Client: The target is a Bacteroidota response regulator, possibly just one domain of it: MIKKLLCIDDDVTTLMLIKMVTEKASFAKEVVVAMNGKEALAYYENLLNEPASKQADYPRLIFLDLNMPVMNGWEFLEEFVRTYLPQFPDTKVVILSSSANPVDKEKAKLYPIIIGYISKPITADLLKMLVKK

The starting binder is: LFEMFKEVRELIKKGKDAPLMKRLYKQHEEAMEELEILIDQEDDEDDDEDDKEFRKKLKRLYNIISKINKKLKKALKKVKASQ

Predicted complex (target, then binder):
């Protein structure tokens, strides 16, 4: 069981399913939600303003949707890696995608913090496979 | 997290004439109940045939709920624009 999962996705149906499936699998103690990349960056910026003990309790895993309004998943990831990853170095990312876009899947290889690329909808079995890794 | 559903419930409670929103919300609640039952049935045992059928049912139900949610979001946006 991980302590904290950050889900970055504008799709209500996906977020509802993630919460249900993570509860079924006992996957995370806490699930934090951001509806776009900008909200997710604001989360990390606010966290930097917290005491060191609170900063240490950052999400170790991010579920990241690529296709979001305001700031898409790639835009978030590039800014996160540049600006926030040095302070939150144990962060890993799993991309959740509605389709297996070969261009996006190839681009994901450029980011070492991306440990998975999973088609929606997620299942408890998929979450259990992520924990074993 | 689900601010949209809070707003829909409030509009339904006020008794505003929105039969489409009421119907869509009921369909959403029924579909969510079905989804919860399906997720509770997910077998931890590795049977490839059962996993394929489970994923097929889950994807179909996910798509149904997603369509309902998009219609609710559009309907709510239209009501808010008229205020």
């Amino acid at each position: 069981m991980i302590k904290k999962l950050l889900c970055i996705d504008d799709d209500v149906t996906t977020l509802m399913l993630i919460k249900m499936v993570t509860e079924k699998a006992s996957f995370a103690k806490e699930v934090v939600v951001a509806m776009n990349g900008k909200e997710a960056l604001a989360y990390y910026e606010n966290l930097l303003n917290e005491p060191a003990s609170k900063q240490a309790d950052y999400p170790r895993l991010i579920f990241l949707d690529l296709n979001m309004p305001v700031m898409n998943g790639w835009e978030f990831l590039e800014e996160f890696v540049r600006t926030y990853l040095p302070q939150f170095p144990d962060t890993k990312v799993v991309i959740l995608s509605s389709s297996a876009n070969p261009v996006d899947k190839e681009k994901a290889k450029l980011y070492p913090i991306i440990i998975g690329y999973i088609s929606k909808p997620i299942t408890a079995d998929l979450l259990k496979m992520l924990v074993k890794k | 997290l689900f601010e949209m559903f809070k707003e829909v419930r409030e509009l339904i409670k006020k008794g505003k004439d929105a039969p489409l929103m009421k119907r869509l919300y009921k369909q959403h609640e029924e579909a969510m109940e079905e989804l919860e039952i399906l997720i509770d049935q997910e077998d931890d045992e590795d049977d490839d045939e059962d996993d394929k059928e489970f994923r097929k049912k889950l994807k179909r139900l996910y798509n149904i709920i997603s369509k309902i949610n998009k219609k609710l979001k559009k309907a709510l946006k239209k009501v808010k624009a008229s205020q």

Consultant: Every structure and outcome here is computed, and none is measured.

Client: What does Met32→Ile do in the binder? The methionine rests on the target's Met16 and Met20.

Consultant: Predicted affinity is about the same, so the parent stays. Isoleucine keeps only Met16, suggesting that the Met20 contact is dispensable here.

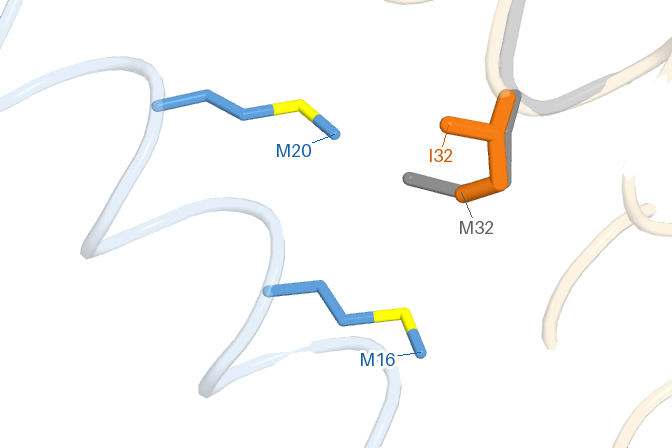
Met32→Ile beside target Met16 and Met20, with the old side chain gray, the new one orange and target residues blue. In every panel, a dashed line is a polar contact in that particular model; the discussion ignores those that don't recur across predictions.

Client: And Leu58→Phe + Lys59→Glu? Both old residues touch the target's Pro121.

Consultant: The modelled interface deteriorates. Both keep Pro121, and Phe58 adds the target's Leu17, Ile122 and Thr123. However, binder Leu35 loses Leu17, and binder Asp44 loses its salt bridge to target Lys128. The ring may displace its neighbors, though either substitution could be responsible.

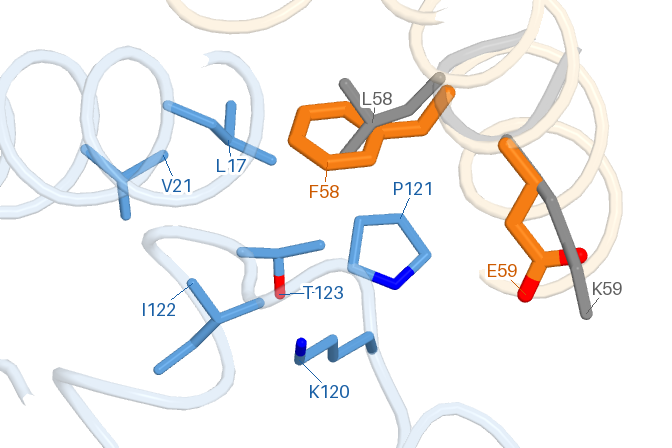
Leu58→Phe + Lys59→Glu near target Leu17 and Lys120 through Thr123.

Client: What about Leu58→Arg, at that same Pro121 contact?

Consultant: The binder is far less likely to bind, by the model, and has no reliable pose. A long, charged side chain probably suits this nonpolar spot poorly.

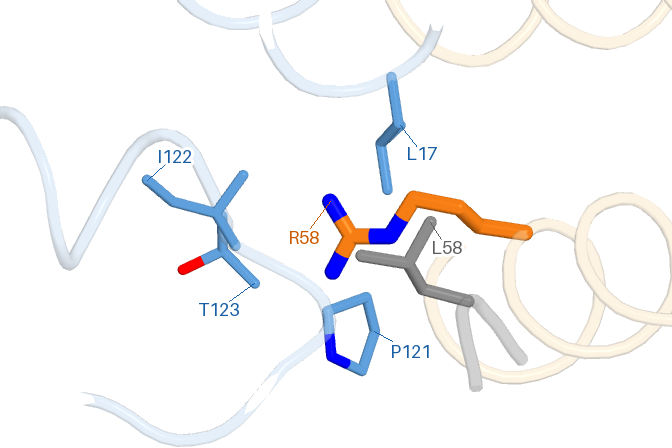
Leu58→Arg near target Leu17, Pro121, Ile122 and Thr123.

Client: Phe54 lies against the target's Thr123. How does Phe54→Tyr fare?

Consultant: Predicted affinity holds steady. Tyrosine keeps that contact, and its hydroxyl appears to add nothing.

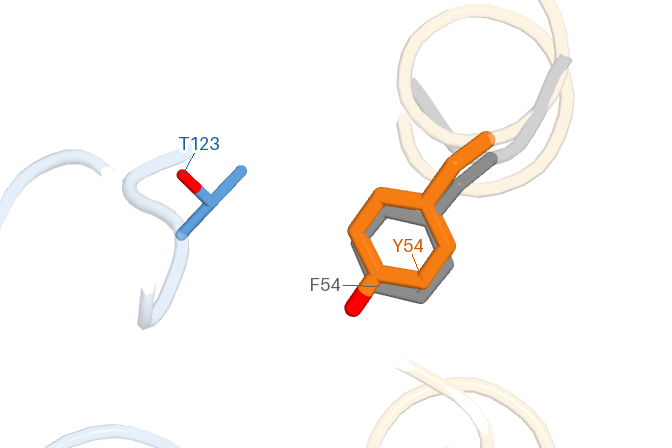
Phe54→Tyr beside target Thr123.

Client: Take Ile39→Val + Leu58→Gly. Ile39 meets the target's Met20, Val21 and Lys24, and Leu58 meets Pro121.

Consultant: The pair is expected to reduce affinity sharply, and no dependable pose emerges. Both remove nonpolar surface, and glycine can loosen a helix, but this trial cannot separate them.

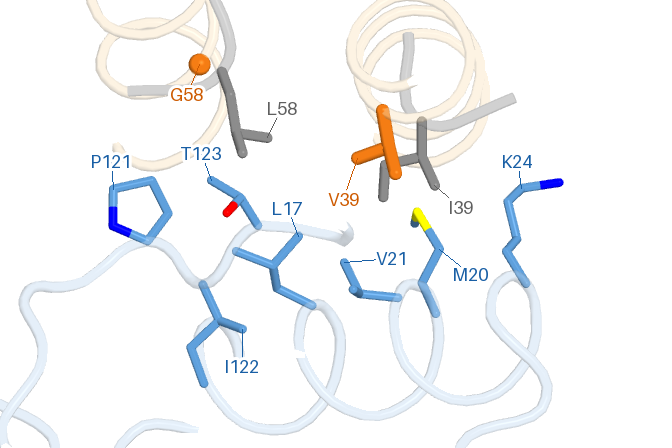
Ile39→Val + Leu58→Gly near target Met20, Val21, Lys24 and Pro121.

Client: And Ile39→Val + Asn69→Ser? Ile39 has those same partners, and Asn69 hydrogen-bonds to the target's Thr13.

Consultant: The modelled interface improves, making this the new parent. Valine keeps all three partners and serine keeps the hydrogen bond. Binder His28 gains target Met16, while binder Phe54 slips off Thr123. Smaller side chains may allow a closer fit, though neither earns the credit alone. Valine's acceptability here points to Gly58 as the previous trial's problem.

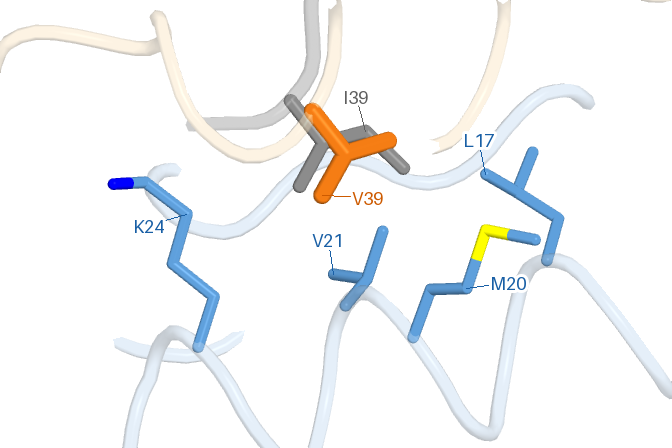
Ile39→Val beside target Leu17, Met20, Val21 and Lys24.

Client: What comes of His28→Ile + Leu58→Ile? They touch the target's Met16 and Pro121, respectively.

Consultant: Predicted affinity is much lower, with no trustworthy pose. Isoleucine branches nearer the backbone than leucine and may fit badly at 58, but losing the histidine could also matter.

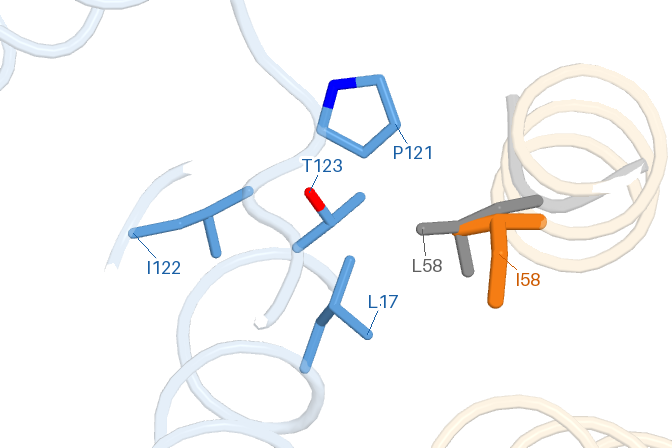
Leu58→Ile near target Leu17, Pro121, Ile122 and Thr123.

Client: Ile65, in the binder's third helix, presses against the target's Thr13. What does Ile65→Gly do?

Consultant: It is expected to enhance affinity greatly, and this design becomes the parent. The Gly65 backbone hydrogen-bonds to Thr13, binder His28 does too, and binder Met32 packs against it. Binder Met4 also gains target Val12. The binder gives up His28's contact with Met16, Leu35's with Met20 and Tyr62's hydrogen bond to Asp11. Removing the bulky side chain probably lets Thr13 nestle between the helices and reach polar partners, outweighing glycine's usual cost to a helix.

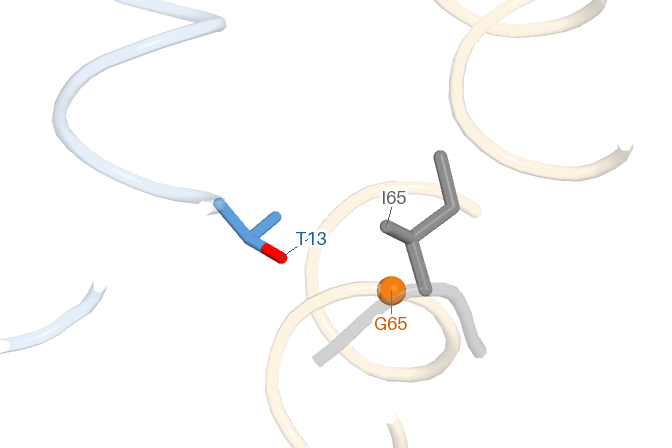
Ile65→Gly beside target Thr13.

Client: How about Leu58→Phe + Lys67→Val? Leu58 sits on the target's Pro121, while Lys67 has no lasting contact.

Consultant: Together they are expected to hurt. Phe58 touches the target's Leu17, Pro121 and Thr123, and Val67 has no steady partner. The ring is the likelier cause, though it is not isolated here.

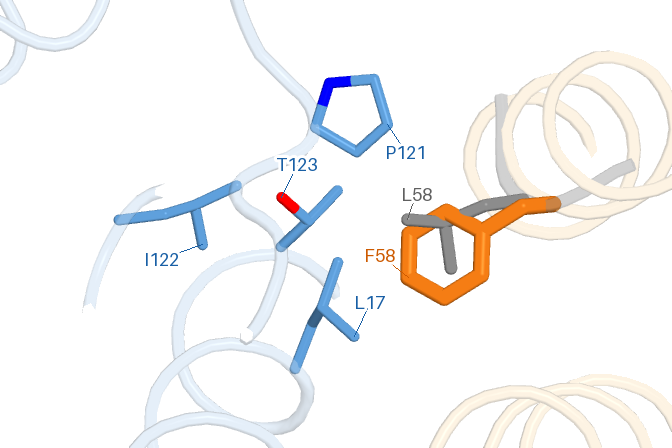
Leu58→Phe with target Leu17, Pro121, Ile122 and Thr123.

Client: And Glu3→Arg + Lys77→Ala, where neither old residue consistently touches the target?

Consultant: The model finds binding about as likely as before. The replacements make no steady contact either, which probably explains it.

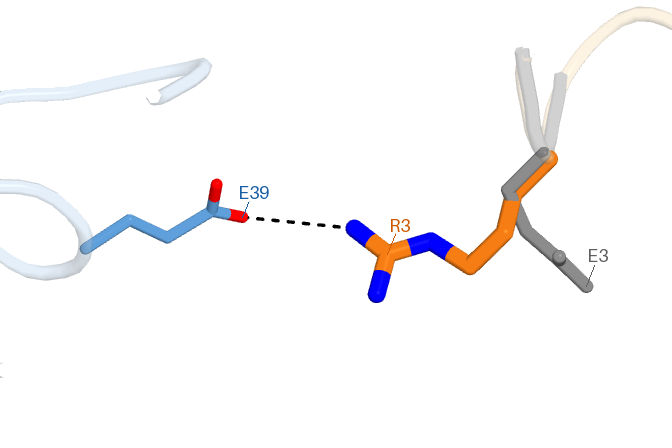
Glu3→Arg with target Glu39.

Client: Consider Glu42→Phe + Ser69→Lys. Glu42, in a loop, hydrogen-bonds through its backbone to target Lys24, touches Thr123 and Ala124, and bonds to the backbone of Ala124 and Asp125. Ser69 hydrogen-bonds to target Asp11 and Thr13.

Consultant: The modelled interface deteriorates badly, leaving no credible pose. Phenylalanine cannot replace the carboxylate's hydrogen bonds, and lysine may be too long for serine's place. Either could account for it.

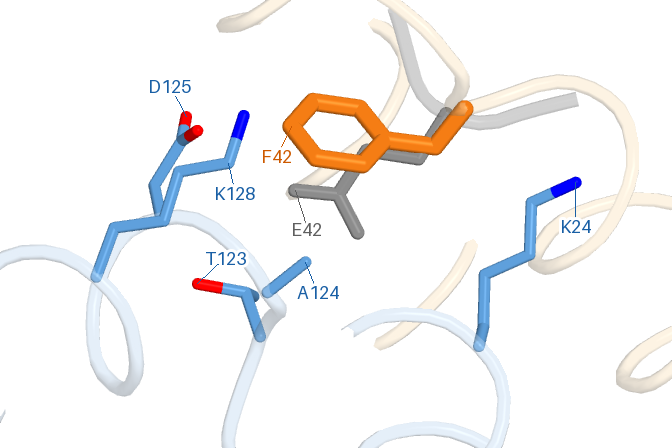
Glu42→Phe near target Lys24, Thr123, Ala124, Asp125 and Lys128.

Client: What of Phe2→Trp + Phe54→Asn? Phe2 covers the target's Val12, Leu15 and Met16, while Phe54 only grazes Thr123.

Consultant: Predicted affinity is lower. Trp2 keeps those partners and adds the target's Lys19 and Val33, while Asn54 has no steady contact. On target Met16, binder His28 replaces Phe5. The contacts do not clearly explain the decline.

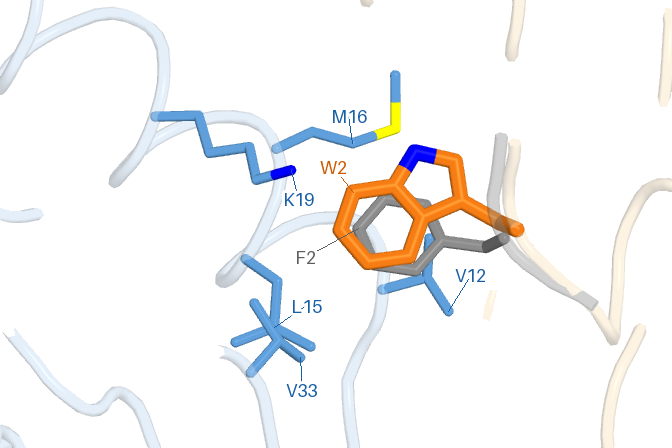
Phe2→Trp with target Val12, Leu15, Met16, Lys19 and Val33.

Client: And Phe2→Pro + Asp46→Glu? Phe2 covers that same patch, and Asp46 has no regular partner.

Consultant: The prediction hardly moves. Neither new residue holds a target contact, binder Phe5 loses Met16, and binder Leu35 regains Met20. The ring at position 2 seems dispensable.

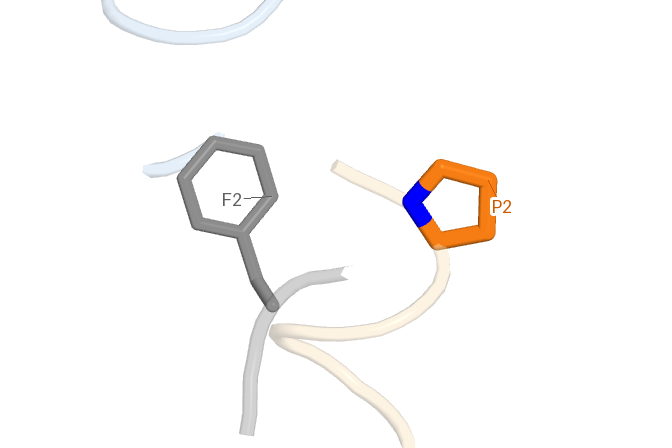
Phe2→Pro, with the old binder laid onto the new pose and no target residue close enough to draw.

Client: What does Leu58→Phe do alone, at the target's Pro121?

Consultant: The design is less likely to bind, by the model. The ring again adds the target's Leu17 and Thr123, and binder His28 regains Met16. Here phenylalanine itself is responsible, so leucine's shape apparently matters more than extra contact.

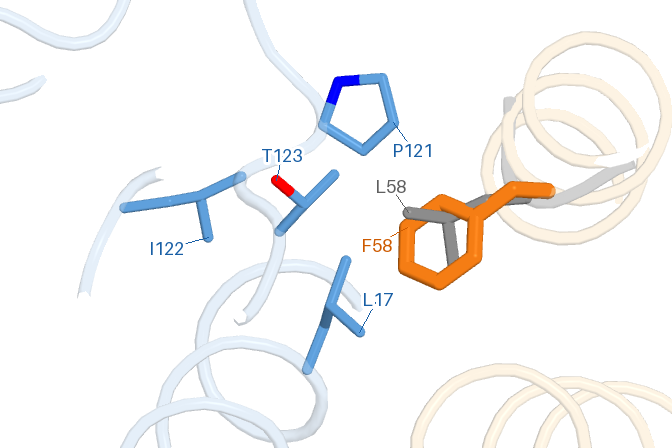
Leu58→Phe beside target Leu17, Pro121, Ile122 and Thr123.

Client: Lys70 just brushes the target's Asp11. What about Lys70→Arg?

Consultant: Expected affinity is essentially unchanged. Arginine keeps the charge and the same marginal contact.

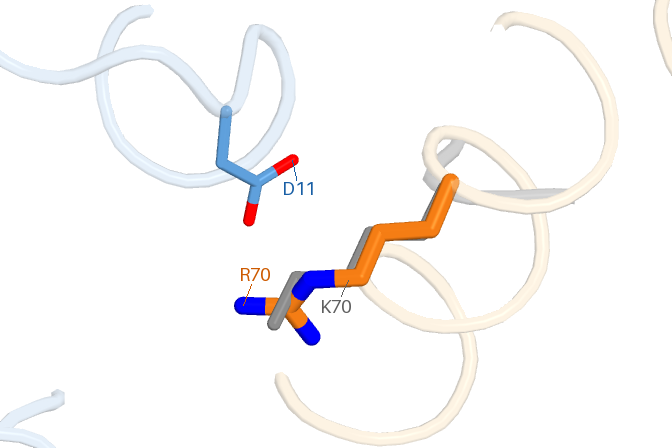
Lys70→Arg near target Asp11.

Client: How does Phe2→Gln + Tyr62→Ile fare? Phe2 touches the target's Val12, Leu15 and Met16. Tyr62 spans its Thr13, Thr14, Leu17, Lys120 and Pro121, hydrogen-bonding to Thr14.

Consultant: Predicted affinity falls steeply. Gln2 has no steady partner, and Ile62 keeps only Thr13 and Leu17. Binder Met4, Phe5 and Ser66 lose packing, while Leu35, Glu42 and Phe54 gain some. Since proline was tolerated at 2, losing tyrosine's reach and hydroxyl is the likelier cause.

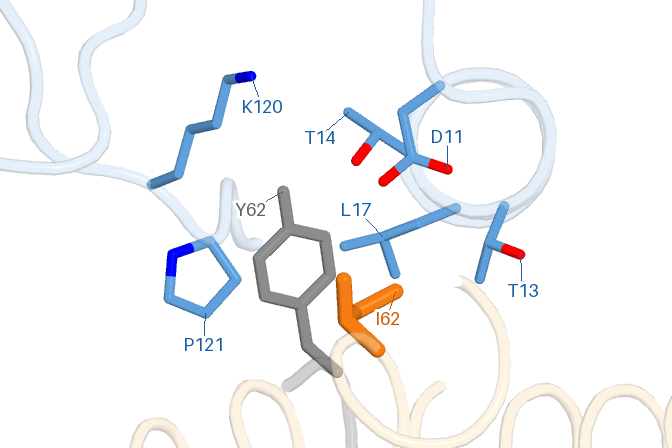
Tyr62→Ile with target Asp11, Thr13, Thr14, Leu17, Lys120 and Pro121.

Client: His28 hydrogen-bonds to the target's Thr13. What happens with His28→Phe?

Consultant: It is expected to reduce affinity. The ring lies on the target's Val12 and Met16 instead, and binder Ser66 trades packing on Thr13 for a backbone hydrogen bond. New nonpolar contacts apparently cannot replace histidine's bond, which isoleucine could not supply either.

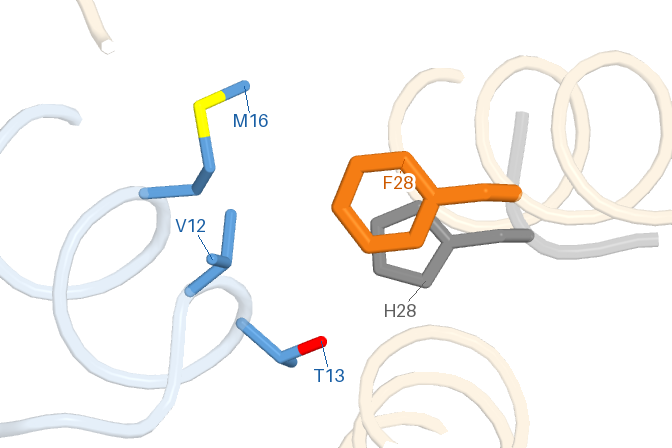
His28→Phe beside target Val12, Thr13 and Met16.

Client: And Glu36→Gln + Asp44→Asn? Glu36 touches target Met20, while Asp44 forms a salt bridge with target Lys128 but lies near the like-charged Asp125.

Consultant: The modelled interface is no better or worse. Gln36 keeps Met20, and Asn44 hydrogen-bonds to Lys128. Relief from repulsion may offset the lost salt bridge.

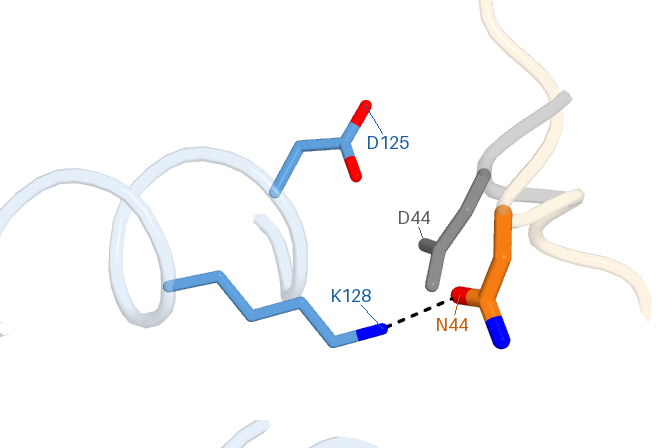
Asp44→Asn beside target Asp125 and Lys128.

Client: What about Glu45→Gly, at a loop residue with no stable target contact?

Consultant: Predicted affinity stays level. Glycine gains no partner, and although binder Asp44 no longer sits close to target Asp125, that brings no evident benefit.

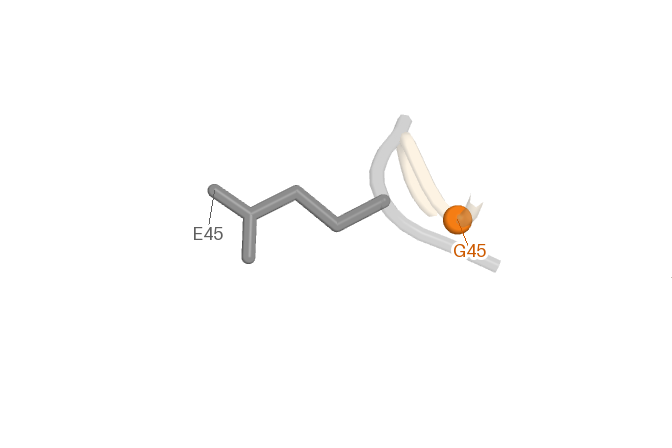
Glu45→Gly, with no target residue close enough to draw.

Client: Which design comes out best overall?

Consultant: The one carrying Ile39→Val + Ile65→Gly + Asn69→Ser, which by the model is far more likely to bind than the starting binder: LFEMFKEVRELIKKGKDAPLMKRLYKQHEEAMEELEILVDQEDDEDDDEDDKEFRKKLKRLYNIGSKISKKLKKALKKVKASQ

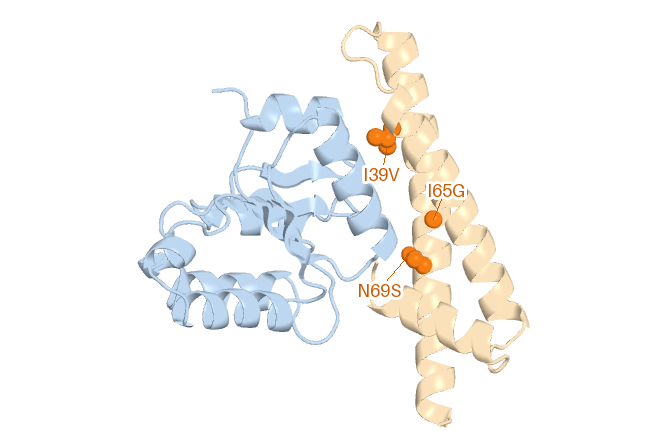
The final complex, with the target pale blue, the binder pale orange and side chains that differ from the start as orange spheres.

Client: So what does this target want from a binder?

Consultant: The predictions favor room and hydrogen-bond partners around the target's Thr13, supplied by binder Gly65, His28 and Ser69. They favor leucine at binder position 58, against Pro121, and tyrosine at 62, reaching from Thr14 to Pro121. Binder Met32, Leu35 and Val39 provide nonpolar cover for the target's Met16, Leu17, Met20 and Val21. Binder Glu42 seems worth keeping for its bonds to the backbone of Ala124 and Asp125, though it was never changed alone.

The predictions disfavor isoleucine at binder position 65, phenylalanine at 28, and phenylalanine or arginine at 58. Paired substitutions also caution against glycine or isoleucine at 58, isoleucine at 62 and lysine at 69. Outlying binder positions such as 3, 45, 46 and 77 look tolerant, and extra contact alone is no guarantee of higher predicted affinity.